Researcher: The target is an amino acid-binding ACT domain protein from Oscillospiraceae, and the site spans several strands and neighbouring loops. The binder is an antibody Fv.

Target: MTIKQLSIFVENKPGRMSDVTHTLKDGNINIRAITTADSSDFGILRLIVDDTDKAIECLKKADYLVKMTNVIAVTAEDKPGGMAAIMKTLYKANISVEYMYSAFLNPSDVTACLILRVDSNENAIEALTDAGFKLLSADDLAKF

Starting binder: VH: QITLKESGPTLVKPTQTLTLTCTFSGFSARTDFYHLSWIRQPPGKALEWLASIDEDNDKYYNPSLKSRLTVTKDTSKNQVVLTMTNMDPVDTATYYCARFIPLKGMYWGQGTLVTVSS VL: DIQMTQSPSSLSTSVGDRVTITCRASQDISSMLAWYQQKPGKAPKLLIYDADKLQSGVASRFSGSGSGTDFTFTISSLQPEDVATYFCQQISLSGLTFGQGTKLEIK

Computed backbone of the complex, before any changes:
């Protein structure tokens, strides 16, 4: 199973990320995971939110350039080697990771959550579930 | 400075598969790669978009040609490869690779003429 | 699916004249439109991005305007080196849509 990521393209200037988060705040949208990627000409803000459709509506009304991408949310035990086990599983399955970032979890959880963009979602899901890792759905992330 | 160079055969026979490679420099396929497109132009005719691949490794195809097209990326070589099956003389065109920069526009390679004939 | 309708398809005018070319989008695209110049046998060259912003190194006689669905490209005073085909492009993250082009000639 996959979840939806939003990518927002912004000018590479101070304050542009804050403007996006303000727009989402005004729309009553909670951010579950966030990361950035920058180039010389623009920035990409990558988000997992609690209400993807509502977020897209809010962002498009504010004239942001928005893209939606399918990504994988995988949990790991919050102990040494937990993340490395995920990466080793993907490597053994010959799955290329384009990027990854952490998701927010409740402070009482002893698990970590990674957001993964891979070259094959189907193959990665198969490899990770066969190795015993738990994947999160959109419904799972909405409950936090 | 960004550069894009198309390479591949200039003459293809009908029914054969065309493979074109776009080699790029001036940006990194791993950190700065964004939306690279294949576009063709038959002699004297309008531009026709074929396929694109983006920074998330999402692929997009012209619906009228989708069954014939495959686009892939090799980040270690800074290359994007287009494959187009079952070539026909009507596919004779200049083939361009072009990089789309968000919030701006497209930056084009020189193009390569591909002639499809017996 | 967004369609771009460009007019005129060809235009013949004199050096020094003002040239106007238009594009209409089938739906609101905000300011997400680019204009290109293509000379025979050459790759397209970006002139205008974001509807009205001049690309670096492009002569100031070129300009763009509009938002929403109606866009205009202008050459304030035509020069001999401006003989080319001009076309618009709707900026899309999932596919590319081009105007059919305007062939510009000098009388």
């Amino acid at each position: 199973m996959t979840i939806k990521q939003l990518s927002i393209f912004v000018e590479n200037k101070p304050g542009r990320m804050s403007d996006v988060t303000h727009t989402l705040k005004d729309g009553n949208i909670n951010i579950r995971a966030i990361t950035t990627a920058d180039s010389s000409d623009f920035g990409i803000l990558r988000l997992i939110v609690d209400d993807t459709d509502k977020a897209i509506e809010c962002l498009k009304k504010a004239d942001y350039l928005v893209k939606m991408t399918n990504v994988i949310a995988v949990t790991a035990e919050d102990k040494p080697g937990g993340m490395a086990a995920i990466m080793k599983t993907l490597y053994k399955a010959n799955i290329s990771v384009e990027y990854m970032y952490s998701a927010f979890l409740n402070p009482s959880d002893v698990t970590a959550c990674l957001i993964l963009r891979v070259d094959s979602n189907e193959n990665a899901i198969e490899a990770l579930t066969d190795a015993g890792f738990k994947l999160l759905s959109a419904d799972d992330l909405a409950k936090f | 400075q960004i550069t894009l160079k198309e390479s591949g055969p200039t003459l293809v026979k009908p029914t054969q598969t065309l493979t074109l490679t776009c080699t790029f420099s001036g940006f990194s396929a791993r950190t700065d790669f964004y939306h690279l497109s294949w576009i063709r132009q038959p002699p004297g005719k309008a531009l026709e978009w074929l396929a694109s691949i983006d920074e998330d490794n999402d692929k997009y195809y012209n619906p009228s040609l989708k069954s014939r097209l495959t686009v892939t990326k090799d980040t270690s070589k800074n290359q994007v490869v287009l494959t187009m099956t079952n070539m026909d003389p009507v596919d004779t065109a200049t083939y361009y690779c072009a990089r789309f920069i968000p919030l701006k526009g497209m930056y084009w390679g020189q193009g390569t003429l591909v002639t499809v004939s017996s | 699916d967004i369609q771009m309708t460009q007019s005129p398809s060809s235009l013949s005018t004199s050096v020094g004249d003002r040239v106007t070319i238009t594009c209409r989008a089938s739906q609101d695209i905000s300011s997400m439109l680019a204009w290109y110049q293509q000379k025979p046998g050459k790759a397209p060259k970006l002139l205008i991005y974001d509807a009205d912003k001049l690309q670096s190194g492009v002569a100031s006689r070129f300009s763009g305007s509009g938002s929403g669905t109606d866009f205009t490209f202008t050459i304030s005073s035509l020069q001999p080196e401006d003989v080319a085909t001009y076309f618009c492009q709707q900026i899309s993250l999932s596919g590319l849509t081009f105007g059919q082009g305007t062939k510009l000639e000098i009388k």

Modeller: All structures and outcomes here are computed predictions, untested by experiment. H: and L: mark the binder's heavy and light chains, and target residues have no prefix. Numbering is sequential along each chain. The baseline is the best design so far.

Researcher: Should I expect H:E55→D/H:Y60→K to leave binding intact, or change it?

Modeller: Leave it intact, by prediction, so the baseline stays. In CDR-H2, the shorter H:D55 trades contact with F9 and I44 for a salt bridge and backbone hydrogen bond to R117. H:K60 finds no steady partner.

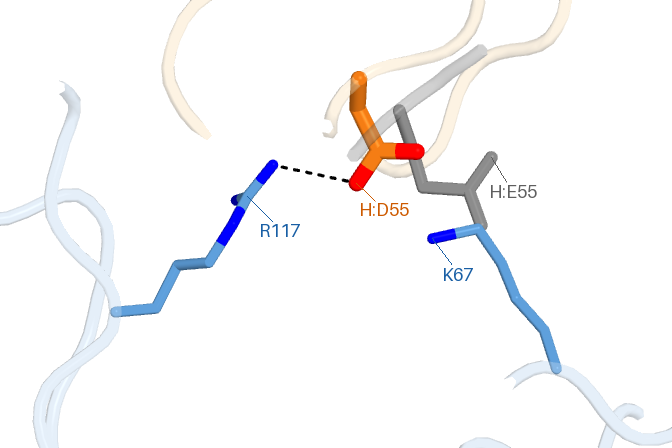
H:E55→D near K67 and R117, poses overlaid, with the old side chain gray, the new orange and target residues blue. Each close-up shows one of several predicted models, with close polar atoms joined by dashes; only those that persist from model to model count as bonds in the text.

Researcher: Is binding diminished in the H:I101→P/H:L103→I/L:S30→R variant?

Modeller: Yes, predicted binding is greatly diminished. In CDR-H3, H:P101 touches F42 instead of D41 and H:I103 adds F9 and F42, while L:R30 forms a salt bridge with D63. These contacts don't explain the drop.

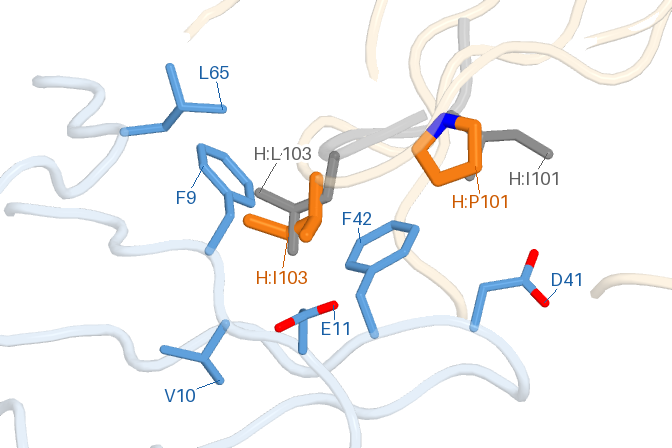
H:I101→P/H:L103→I with F9, V10, E11, D41 and F42.

Researcher: Can you tell me whether H:D56→G/H:L103→K improves or worsens binding?

Modeller: Worsens it, in the model. Glycine gives up the aspartate's salt bridges to R46 and K67 and hydrogen bonds to T69 and Y99. H:K103 keeps E11 but loses V10. Either mutation could be responsible.

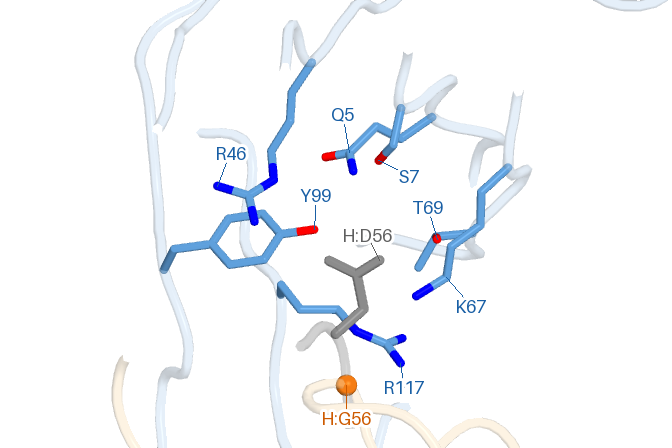
H:D56→G with R46, K67, T69, Y99 and R117.

Researcher: Does the H:D56→Y variant bind more tightly than the baseline?

Modeller: No; predicted binding is weaker. Tyrosine lies against K67, T69 and R117 without the aspartate's salt bridges or hydrogen bonds. This basic patch seems to prefer a compact negative charge to aromatic bulk.

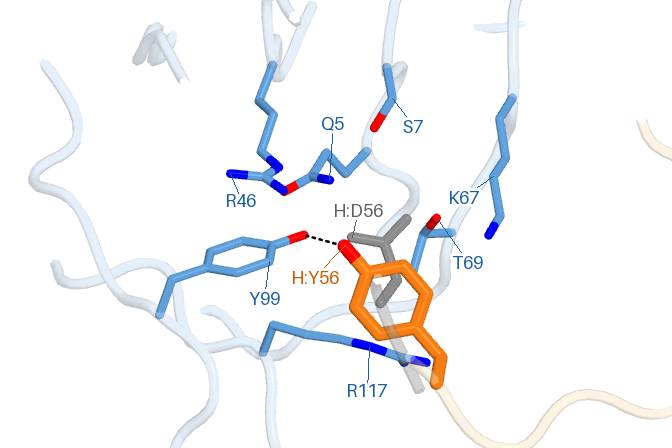
H:D56→Y among R46, K67, T69, Y99 and R117.

Researcher: Should I expect H:Y60→V to preserve binding, or change it?

Modeller: Preserve it, as modelled, and the baseline stands. The tyrosine only grazes K67 and valine makes no lasting contact, suggesting that the ring contributes little here.

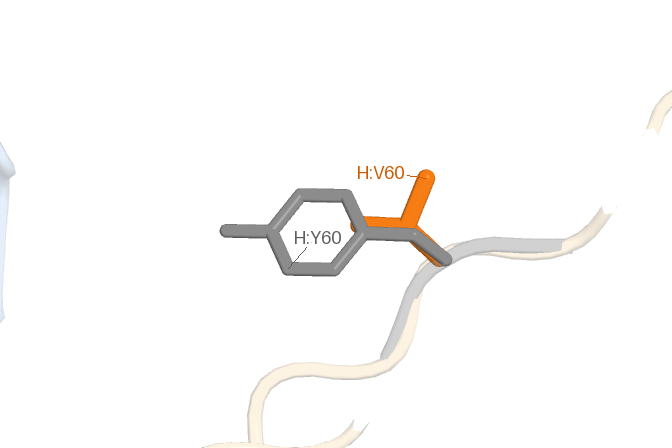
H:Y60→V, poses overlaid, with no target residue close enough to draw.

Researcher: Is binding diminished with L:I91→L/L:L96→Q?

Modeller: No; predicted binding is enhanced, and this becomes the baseline. Neither CDR-L3 position steadily touches the target before or after, so any explanation, such as altered loop shape, is conjecture.

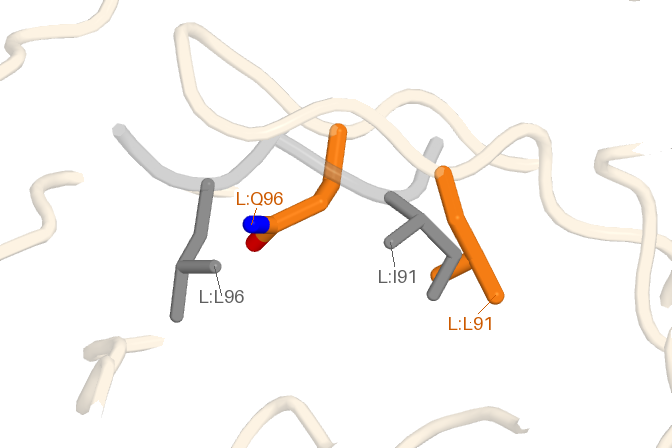
L:I91→L/L:L96→Q, with no target residue in drawing range.

Researcher: Does H:F33→I/H:D54→Q improve or worsen binding?

Modeller: Neither; it looks neutral in the prediction and isn't kept. The pose shifts. H:F33 in CDR-H1 meets F9, F42 and K67, whereas isoleucine lies along A37 to S39 and F42 to I44. H:Q54 replaces a salt bridge to K67 with a hydrogen bond. New salt bridges, H:E55 to R46 and H:D58 to R117, may compensate.

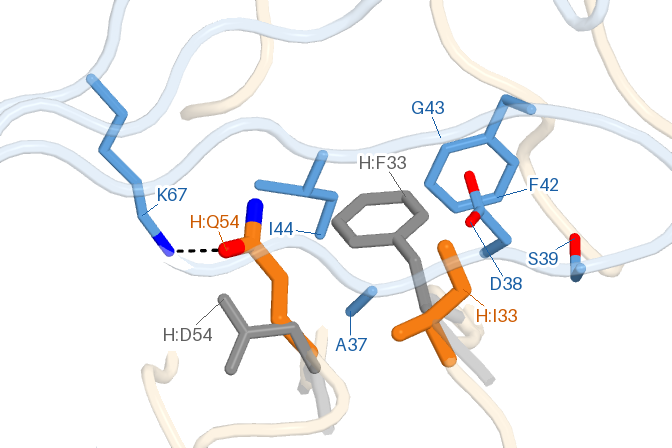
H:F33→I/H:D54→Q, poses overlaid, with A37, S39, F42, I44 and K67.

Researcher: Does the H:R30→K variant bind more tightly than the baseline?

Modeller: Yes, it is predicted to bind more tightly, and the mutation carries forward. Arginine brushes E98, while lysine has no steady contact. The pose shifts, and H:D56 switches its salt bridge from R117 to R46 and gains a hydrogen bond to Y99, while H:E55 settles against I44. The benefit may come from that reseating of CDR-H2.

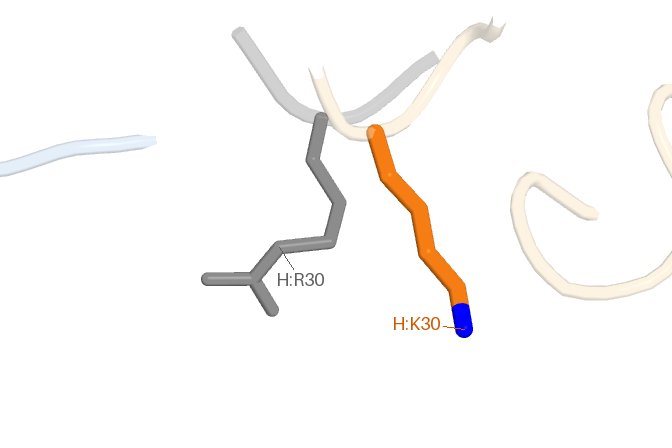
H:R30→K, poses overlaid, with no target residue near enough to show.

Researcher: Should I expect H:F33→Y to leave binding intact, or change it?

Modeller: Change it for the worse, by prediction. The ring keeps F42 and I44 but exchanges S39 for F9. H:D56 swaps its R46 salt bridge for R117, and H:E55 leaves I44. The added hydroxyl may disturb the fit, partly reversing the previous rearrangement.

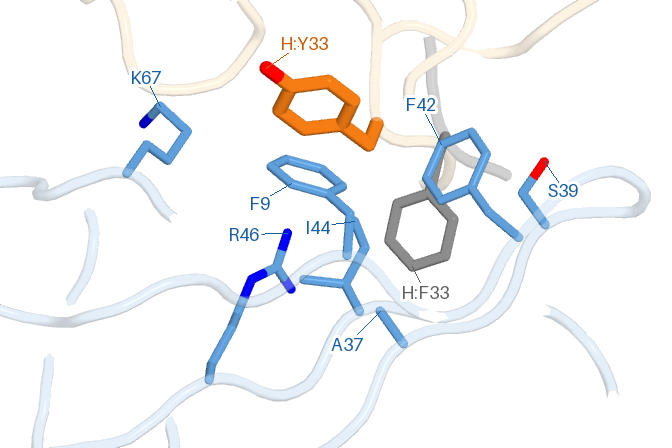
H:F33→Y with F9, S39, F42, I44 and R46.

Researcher: Is binding diminished in the H:F33→M/H:D56→L/H:I101→K variant?

Modeller: Yes, severely, in the prediction. No reliable pose emerges, so the new contacts are unknown. The mutations remove the ring beside F42 and I44, the acid bridging R46 and K67, and the isoleucine against D41 and F42. Losing H:D56 plausibly contributes, given the earlier replacements.

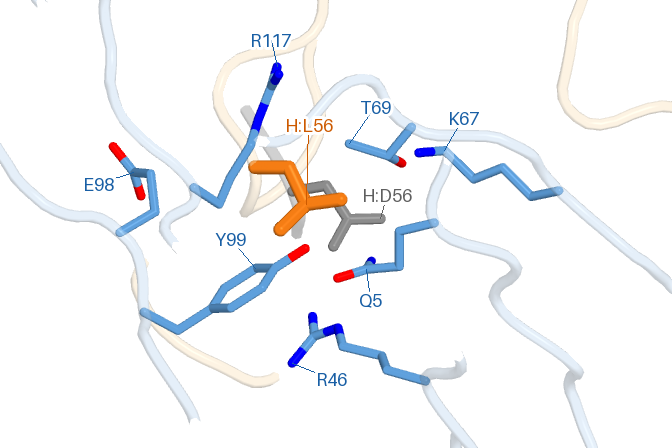
H:D56→L laid onto the baseline pose, with R46, K67, T69, Y99 and R117.

Researcher: Can you tell me whether L:S92→L/L:L93→I/L:S94→E improves or worsens binding?

Modeller: Improves it, as computed, making this the baseline. L:I93 retains the leucine's contacts with F9, L65 and K67. Where the serines have no steady partners, L:L92 skims L65 and L:E94 skims K67 and M68. Extra nonpolar surface and an acid near lysine could both help, but neither is tested alone.

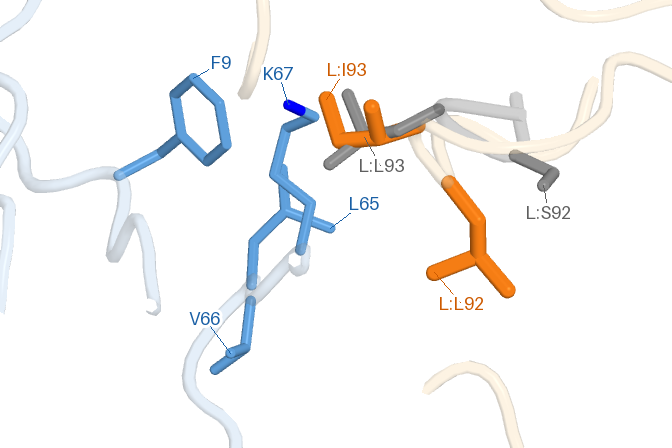
L:S92→L/L:L93→I with F9, L65, V66 and K67.

Researcher: Does H:F33→Y/H:L103→G/L:I93→L give tighter binding than the baseline?

Modeller: No; modelled binding is weaker. H:Y33 gains F9 but loses A37 to S39 and F42. Glycine abandons the leucine's hold on F9, V10 and E11, while L:L93 keeps the isoleucine's partners and adds V66. Lost heavy-chain packing is a likely cause.

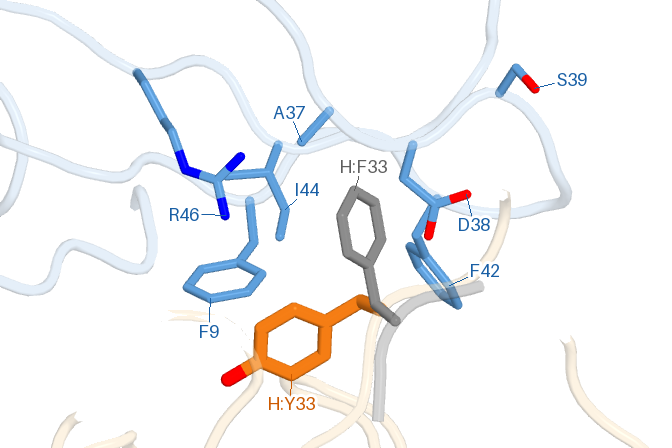
H:F33→Y beside F9, A37, D38, S39, F42 and I44.

Researcher: Should I expect H:D58→Y/H:L103→V/L:I93→V to leave binding intact, or change it?

Modeller: Change it, much for the worse, in the model, and the pose is too uncertain to read. Tyrosine removes the charge that pairs H:D58 with K67 and R117, and both valines shorten side chains that cover F9 and L65. Their effects can't be separated.

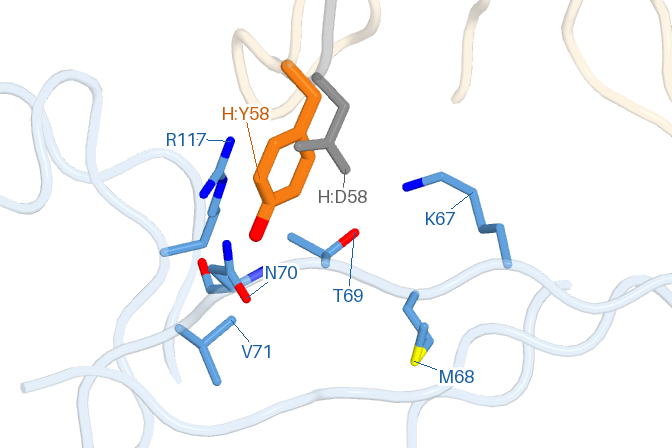
H:D58→Y laid onto the baseline pose, with K67, T69 and R117.

Researcher: Is binding diminished in the H:P102→V variant?

Modeller: No, predicted binding is about the same, and proline stays. Valine touches F9 and F42 just as proline does, although H:L103 loses F9. Either small nonpolar residue seems to suit these rings.

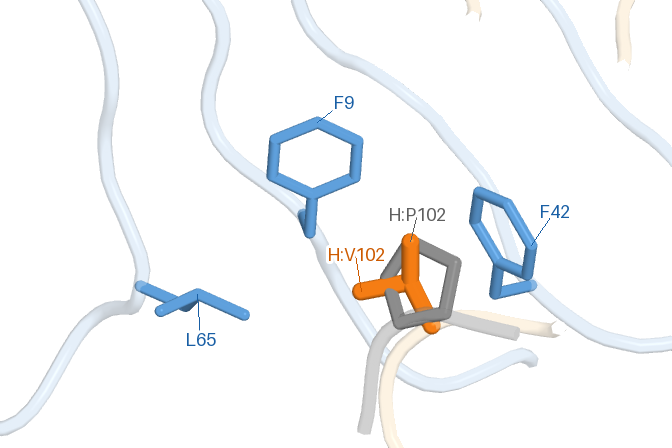
H:P102→V with F9, F42 and L65.

Researcher: Does H:F33→Y/H:N57→Y/L:I93→R improve or worsen binding?

Modeller: Worsens it greatly, by prediction. L:R93 leaves F9, L65 and K67 and sits near the target's K60, where like charges may repel. H:Y57 keeps E98 and adds D119 but loses a backbone hydrogen bond to R117. H:Y33 again loses A37 to S39. All three could contribute.

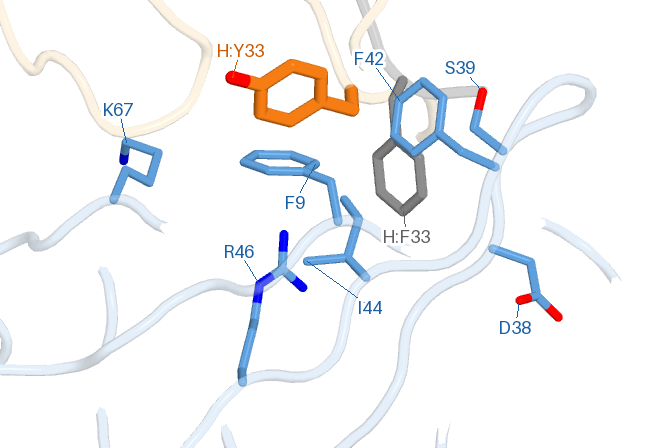
H:F33→Y near F9, D38, S39, F42 and I44.

Researcher: Which design is best overall?

Modeller: The one carrying H:R30→K/L:I91→L/L:S92→L/L:L93→I/L:S94→E/L:L96→Q. Its predicted binding is far better than the starting binder's, and its interface is confidently modelled.

Final binder: VH: QITLKESGPTLVKPTQTLTLTCTFSGFSAKTDFYHLSWIRQPPGKALEWLASIDEDNDKYYNPSLKSRLTVTKDTSKNQVVLTMTNMDPVDTATYYCARFIPLKGMYWGQGTLVTVSS VL: DIQMTQSPSSLSTSVGDRVTITCRASQDISSMLAWYQQKPGKAPKLLIYDADKLQSGVASRFSGSGSGTDFTFTISSLQPEDVATYFCQQLLIEGQTFGQGTKLEIK

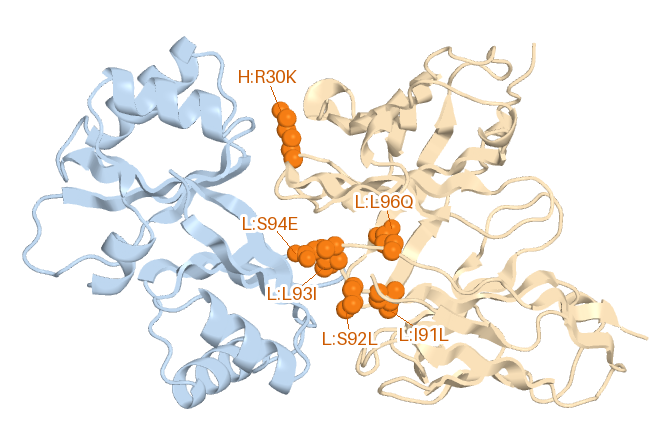
The whole final complex, target pale blue and binder pale orange, with side chains that differ from the start as orange spheres.

Researcher: What does this target want from a binder?

Modeller: The predictions favor acids facing its basic patch. H:D56 pairs with R46 and K67, H:D58 with K67 and R117, and H:D54 with K67. The case for H:D56 is clearest, whereas glutamine can replace H:D54, at least alongside H:F33→I.

They also favor nonpolar cover over F9, F42, I44 and L65, supplied by H:F33, H:I101, H:P102 or valine, H:L103, and L:I93 or leucine. The gains preserve this chemistry and come in variants that mostly alter its edges, in CDR-L3 and at H:K30.

Avoid tyrosine in place of H:F33 or H:D56, since each alone weakens predicted binding. Replacing H:D58, H:I101 or H:L103, or putting arginine in place of L:I93, also looks risky, though that evidence comes only from combined mutations.